The binder covered a mixed surface on a DUF1840 domain-containing protein from a Pseudomonadales bacterium: a stretch of strand, a loop with acidic and greasy residues, and a helix with a hydrophobic patch next to charged side chains. Structures and outcomes alike were computed, with nothing measured at the bench.

Target sequence: MLIRFKSDKSGSFIMQESVAAPLLRMMGMSGGTEGAVSEDALRAALQHLEAALAAEQQPQQEREEDDEGEDEEEPVIGLAVRATPLLEMLRKAQAADGYVMWQPD

Starting binder, a helical miniprotein of 83 residues: SKSLSERDIEIIAALFNQSGSLSMLKNKLKKYLRENGFKSVDIKELRKKLKEYLKQFEDKKFQEFVVLIIVLAIKEINKEAAQ

Modelled complex:
């Protein structure tokens, strides 16, 4: 399922639910595929998302096998990089007193 | 070769966001292209339309990275389709 993110301060974009749902949970949303944030809720959502993405970048879960079994195991494209469109939308909206909303596309 | 619509570009970019690796992206793109009737993809058209779509974002390094990765994946798909 595709989720469309919209704002009065940015162009819209879509994400697959499999990536949108985790990001929305990191924003502090209670689930579901539809919602909106503005004012204090927008500030809190952005703050929570940034903190959660920073915590995820810590590779502590690799444990001992820091050395990939293959020549170089395929590079991971981190969630923080893939979340860039949403981070930009939230930041622009916060800076300009806008809103961000999302719904099934 | 079928032309890429605005919707196709949106979905291709969404598949990048969904993919944690180049292999994953390639597999998802291959499925999408097959299901939507693309036998092969014109790389010049892809690059042009993808760059235009990504201009809405501020982070230029992100834009360049997305173009690079998607183009690499689709070049591989095109090579496999020519086999």
């Amino acid at each position: 399922m595709l989720i469309r993110f919209k704002s009065d301060k940015s162009g819209s974009f879509i994400m697959q639910e499999s990536v949108a749902a985790p990001l929305l949970r990191m924003m502090g949303m209670s689930g579901g595929t539809e919602g909106a944030v503005s004012e204090d809720a927008l500030r809190a959502a952005l703050q929570h998302l940034e903190a959660a993405l920073a915590a995820e970048q810590q590779p502590q879960q690799e444990r001992e096998e820091d050395d990939e079994g293959e020549d170089e195991e395929e590079p991971v494209i981190g969630l923080a990089v893939r979340a860039t469109p949403l981070l930009e939308m939230l930041r622009k909206a916060q800076a300009a007193d806008g809103y961000v909303m999302w719904q099934p596309d | 070769s079928k032309s890429l619509s605005e919707r196709d570009i949106e979905i291709i970019a969404a598949l990048f966001n969904q993919s944690g690796s180049l292999s994953m992206l390639k597999n998802k793109l291959k499925k999408y292209l097959r299901e939507n009737g693309f036998k092969s993809v014109d790389i010049k058209e892809l690059r042009k339309k993808l760059k235009e779509y990504l201009k809405q974002f501020e982070d230029k390094k992100f834009q360049e990275f997305v173009v690079l990765i998607i183009v690499l994946a689709i070049k591989e798909i095109n090579k496999e389709a020519a086999q």

The binder's first helix lay against the strands, with E10 and A14 resting on target I14, and salt bridges running from binder R7 to target D105 and from binder E10 to target R4. The following loop and the start of the second helix held target I77 and E74, largely through backbone hydrogen bonds. Binder F16, F57, F62 and F65 covered target F13, I77, V81, T84 and P85 between them, while binder E58 and D59 met the charged patch at target E88 and K92.

Each candidate was built on the best design so far, called the reference, and compared with it.

## Candidate 1: proline at 19

Changing S to P at position 19 gave a far poorer predicted binder. The serine sat in the loop after the binder's first helix and only grazed target I77 and R82, yet with proline the complex could not be placed reliably. Proline restricts the backbone and removes its amide hydrogen, so it may have distorted the turn that presents binder G20 to target I77. The starting design remained the reference.

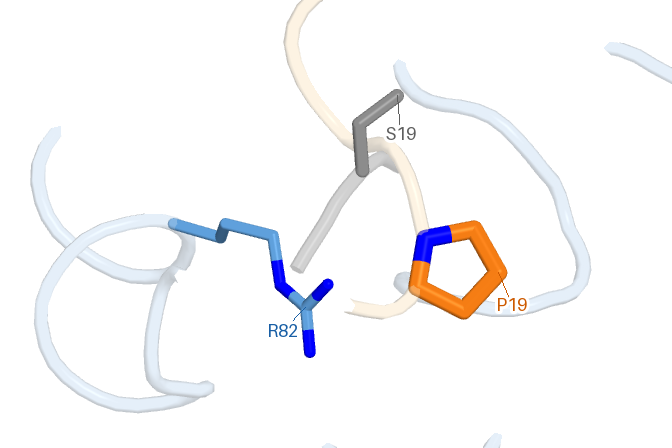
S to P at binder position 19 near target R82, with the old side chain in gray, the new one in orange and the target in blue. Only one of the repeated predictions is pictured each time, with dashes for its possible hydrogen bonds; the description keeps to bonds found in a majority of the models.

## Candidate 2: leucine at 76

With E to L at position 76, predicted affinity was higher. Neither side chain made a lasting contact with the target from this spot in the binder's fourth helix, so the contacts do not explain the gain. Leucine favors helices and might have improved the binder's own packing. The change was carried forward in the new reference.

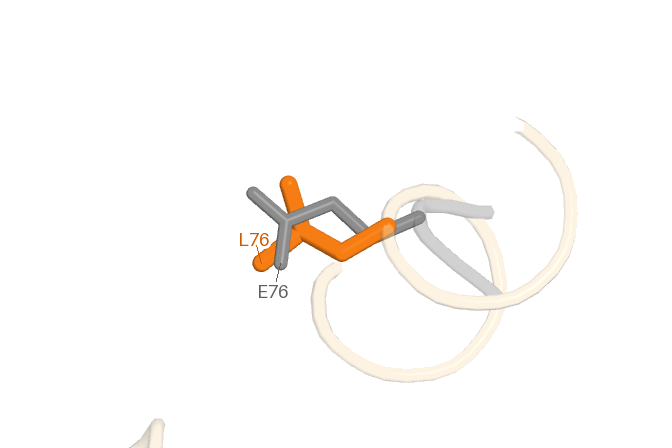
E to L at binder position 76, with no target residue near enough to be drawn.

## Candidate 3: glutamate at 14

The candidate with A to E at position 14 was predicted to bind much more weakly. The alanine's methyl group had rested against target I14, and with glutamate no dependable binding mode emerged. A longer, charged side chain probably had neither room nor enough water where helix met strand, and the change was dropped.

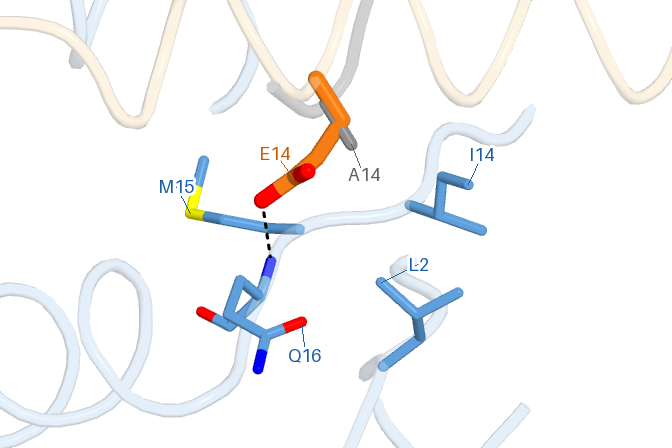
A to E at binder position 14, with target L2, I14, M15 and Q16.

## Candidate 4: leucine at 20

Changing G to L at position 20 lowered predicted affinity, leaving the reference as it was. The main-chain hydrogen bond to target I77 survived and binder Q18 gained a contact with target V19, but binder S21 lost its hydrogen bond to target E74. Glycine allows backbone angles that are costly for leucine, so a small rearrangement of the loop is a plausible cause.

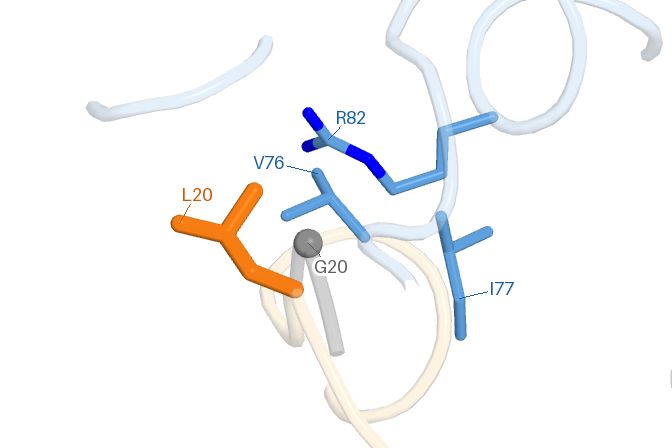
G to L at binder position 20, with target V76, I77 and R82.

## Candidate 5: methionine at 10

A poorer predicted binder came from E to M at position 10, and it was set aside. Methionine still leaned on target I14, as glutamate had, but could not form the salt bridge to target R4. Farther away, the hydrogen bond from binder S21 to target E74 disappeared, as did the close approach of binder D59 to the like-charged target E88. The missing salt bridge is the most direct explanation, though perhaps not the only one.

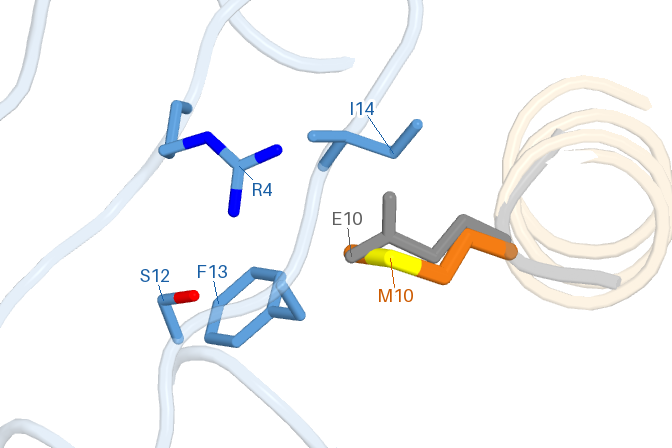
E to M at binder position 10, with target R4, S12, F13 and I14.

## Candidate 6: leucine at 62

After the change of F to L at position 62, predicted affinity was far lower. The phenylalanine had reached from the binder's fourth helix across target V81, T84 and P85, whereas the leucine version had no trustworthy placement on the target. Leucine is also hydrophobic, which suggests that this patch needed the size or flat face of the ring. Phenylalanine stayed.

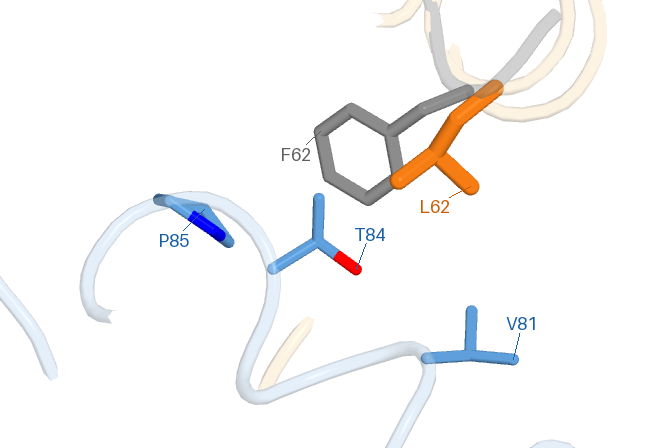
F to L at binder position 62, with target V81, T84 and P85.

## Candidate 7: glycine at 10

With E to G at position 10, the binder was predicted to bind far more weakly. Glycine offered nothing to replace the salt bridge to target R4 or the packing against target I14, and the modelled complex became uncertain. Methionine had kept that packing and cost less, so glutamate probably contributed through both its charge and its carbon chain. Glycine may also have loosened the helix, and it was not kept.

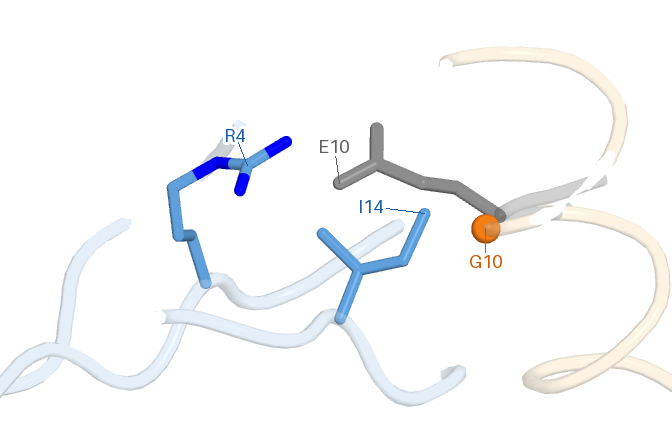
E to G at binder position 10, with target R4 and I14.

## Candidate 8: threonine at 69

Changing I to T at position 69 left predicted affinity about the same. Both residues, in the binder's fourth helix, only brushed target I77. Such a marginal contact apparently tolerated a smaller, more polar side chain, but with no gain the reference kept its isoleucine.

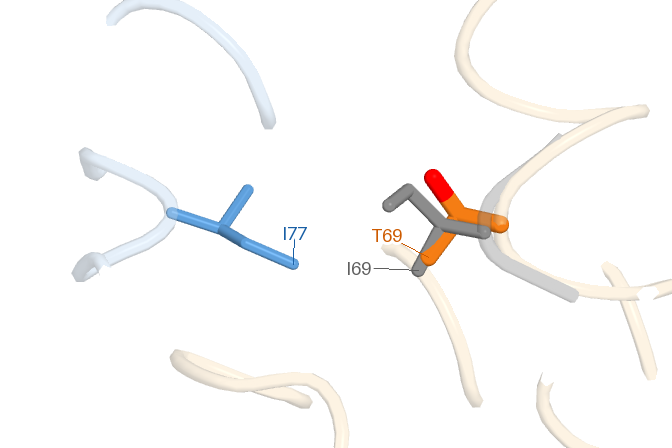
I to T at binder position 69, with target I77.

## Candidate 9: threonine at 19

The change of S to T at position 19 made a much poorer predicted binder and was discarded. Threonine skimmed target I77 and R82 just as serine had. Elsewhere, binder Q18 picked up target V19, while binder F65 came away from target V81. The local contacts do not account for so large a loss, though threonine's branching next to the backbone may have strained the turn and shifted how the binder sat.

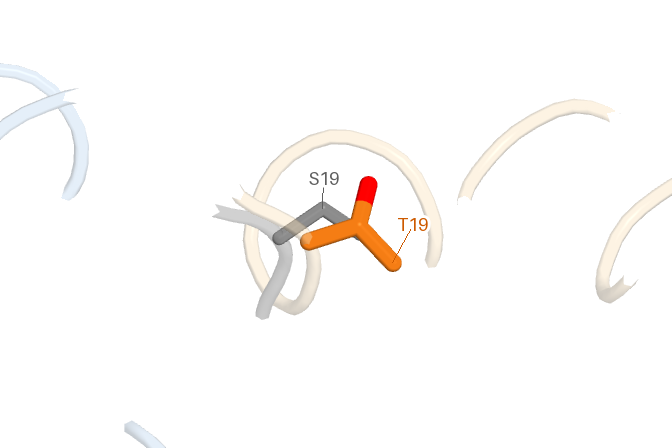
S to T at binder position 19, with no target residue close enough to appear.

## Candidate 10: aspartate at 19

Predicted affinity was far lower with S to D at position 19, so serine stayed. Aspartate kept a glancing contact with target I77 but not with R82. Its binder neighbors lost hydrogen bonds: N17 to the backbone of target R82, Q18 to target S18, and G20 to target I77. New packing of binder E58 on target E88 evidently did not compensate. Taken with proline and threonine, this suggests that the small, neutral serine mattered by shaping the loop for its neighbors.

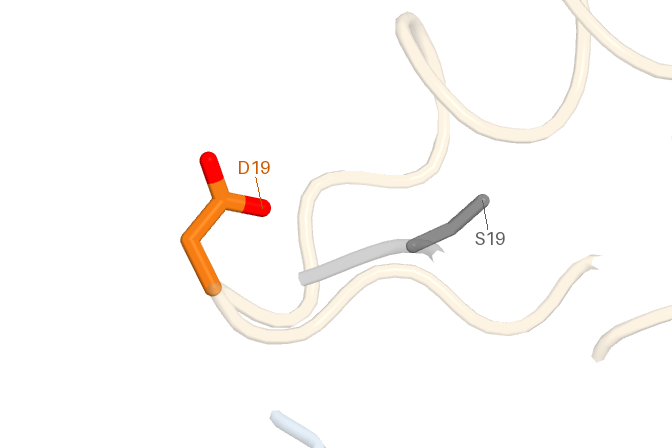
S to D at binder position 19, with the old binder laid onto the new pose and no target residue near enough to be drawn.

## Candidate 11: leucine at 59

The candidate carrying D to L at position 59 was predicted to bind much more weakly and went no further. The aspartate had sat close to the like charge of target E88, but its backbone also hydrogen-bonded to that residue. Leucine merely lay against it. Binder E58 lost its own backbone bond to target E88 and binder F65 left target I77, while binder Q56 settled against target G11. Aspartate often organizes the backbone just before a helix, and that role may have outweighed the repulsion.

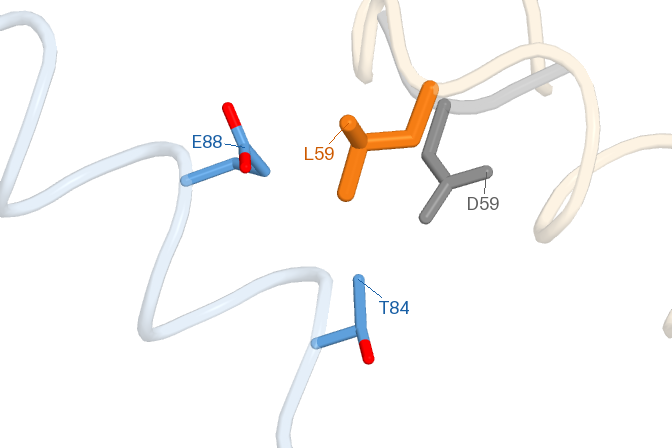
D to L at binder position 59, with target T84 and E88.

## Candidate 12: histidine at 22

Changing L to H at position 22 produced a poorer predicted binder, so leucine was retained. At the start of the binder's second helix, both side chains made only faint contact with target E74, P75 and I77, which leaves the loss unexplained. The more polar histidine may have fitted less well against the binder itself.

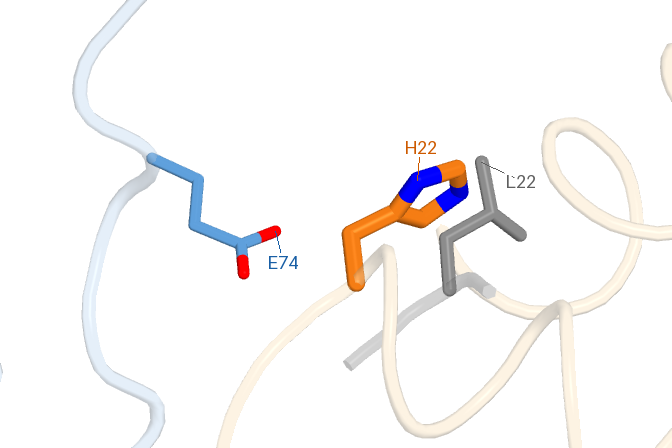
L to H at binder position 22, with target E74.

## Candidate 13: valine at 56

With Q to V at position 56, predicted affinity fell steeply, and the reference stood. The glutamine, in the binder's third helix, had grazed target G11 and S12, and valine grazed target G11 and E88 instead. Such light contacts say little about the drop. Valine is less comfortable in a helix and could have disturbed the adjoining binder loop, from F57 to D59.

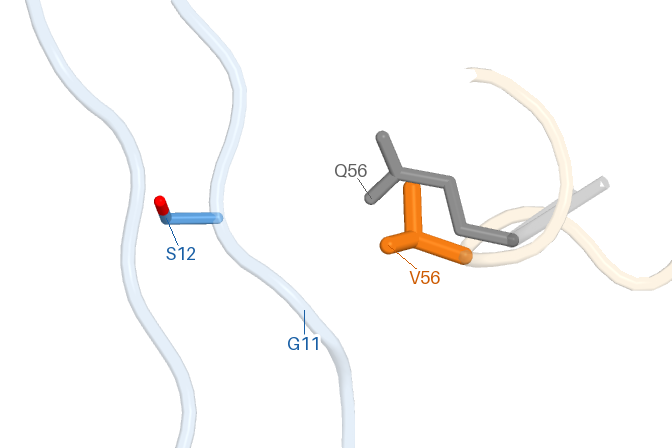
Q to V at binder position 56, with target G11 and S12.

## Candidate 14: serine at 18

The candidate with Q to S at position 18 was predicted to bind more tightly. At the end of the binder's first helix, glutamine had lain against target Q16 and hydrogen-bonded to target S18. The serine hydrogen-bonded to target Q16 instead and nestled against both that residue and target V19. Target Q16 also gained packing from binder L15 and a hydrogen bond from binder K28. The shorter side chain seems to have let the binder close in around it. This candidate became the reference, with L76 still in place.

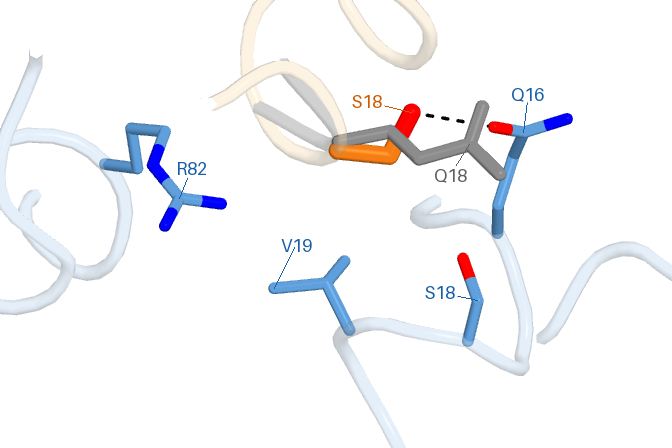
Q to S at binder position 18, with target Q16, S18, V19 and R82.

## Candidate 15: tyrosine at 14

A far poorer predicted binder resulted from A to Y at position 14, and alanine stayed. Where alanine had fitted against target I14, tyrosine left the binder without a convincing position. Since a charged and an aromatic replacement had both fared badly, lack of space is the simplest shared explanation.

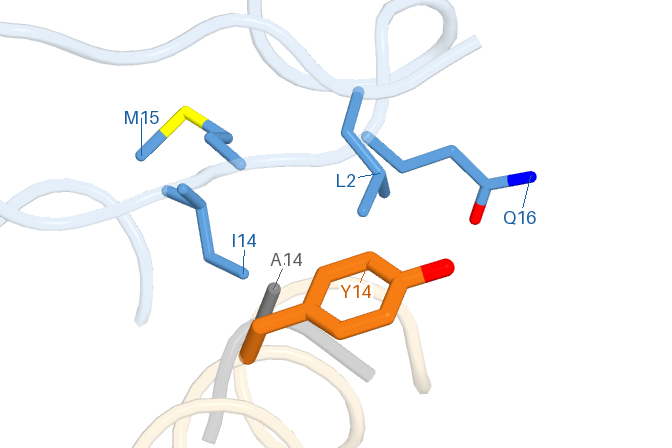
A to Y at binder position 14, with target L2, I14, M15 and Q16.

## Candidate 16: serine at 58

Predicted affinity was essentially unchanged by E to S at position 58. This loop residue kept its backbone hydrogen bond to target E88, while a hydrogen bond to target K92 replaced the salt bridge and packing there. A neutral polar partner apparently served the lysine about as well as a charged one. The reference kept its glutamate.

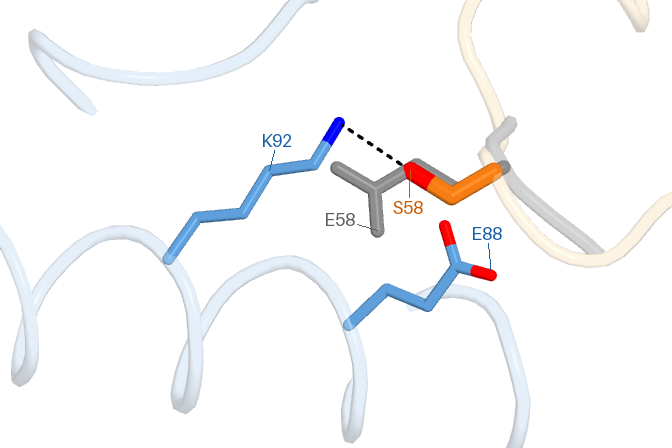
E to S at binder position 58, with target E88 and K92.

## The resulting design and what the predictions favor

The best design was candidate 14, which combined E to L at position 76 with Q to S at position 18. It was a far better predicted binder than the starting design, and its interface was modelled with confidence.

Final sequence: SKSLSERDIEIIAALFNSSGSLSMLKNKLKKYLRENGFKSVDIKELRKKLKEYLKQFEDKKFQEFVVLIIVLAIKLINKEAAQ

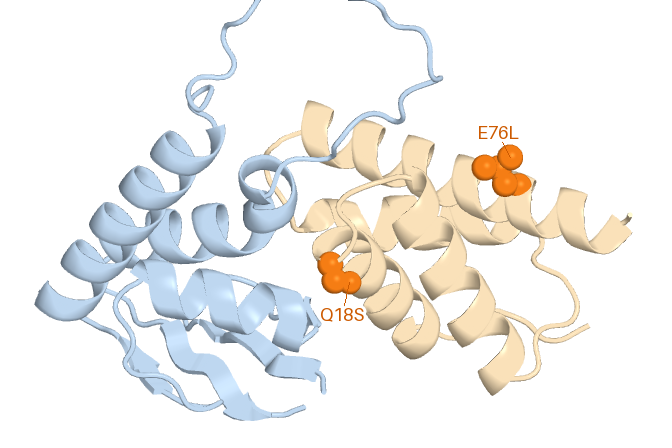
The whole final complex, with the target in pale blue, the binder in pale orange and the side chains that differ from the start as orange spheres.

Along the target's strands, the predictions favor a closely fitting binder helix: glutamate at 10 to pair with target R4 and rest on I14, a residue as small as alanine at 14, and a short polar serine at 18 facing target Q16. In the binder loop that follows, they favor serine at 19 and glycine at 20, probably to keep the backbone aligned with target I77 and E74.

On the target's helix, they favor a phenylalanine at binder position 62 over target V81, T84 and P85. Binder F16, F57 and F65 extended that hydrophobic cover, though they were never varied. They also favor aspartate at binder 59, with the backbone hydrogen bonds to target E88 intact. Leucine was preferred at binder 22 and 76 for reasons the contacts did not reveal, while 58 tolerated serine and 69 tolerated threonine.

In the binder, the predictions argue against bulk at 14, losing the acidic side chain at 10, trading the ring at 62 for leucine, and placing valine at 56. They also discourage replacing loop residues such as S19 or D59 simply because their side chains look idle or badly matched in charge.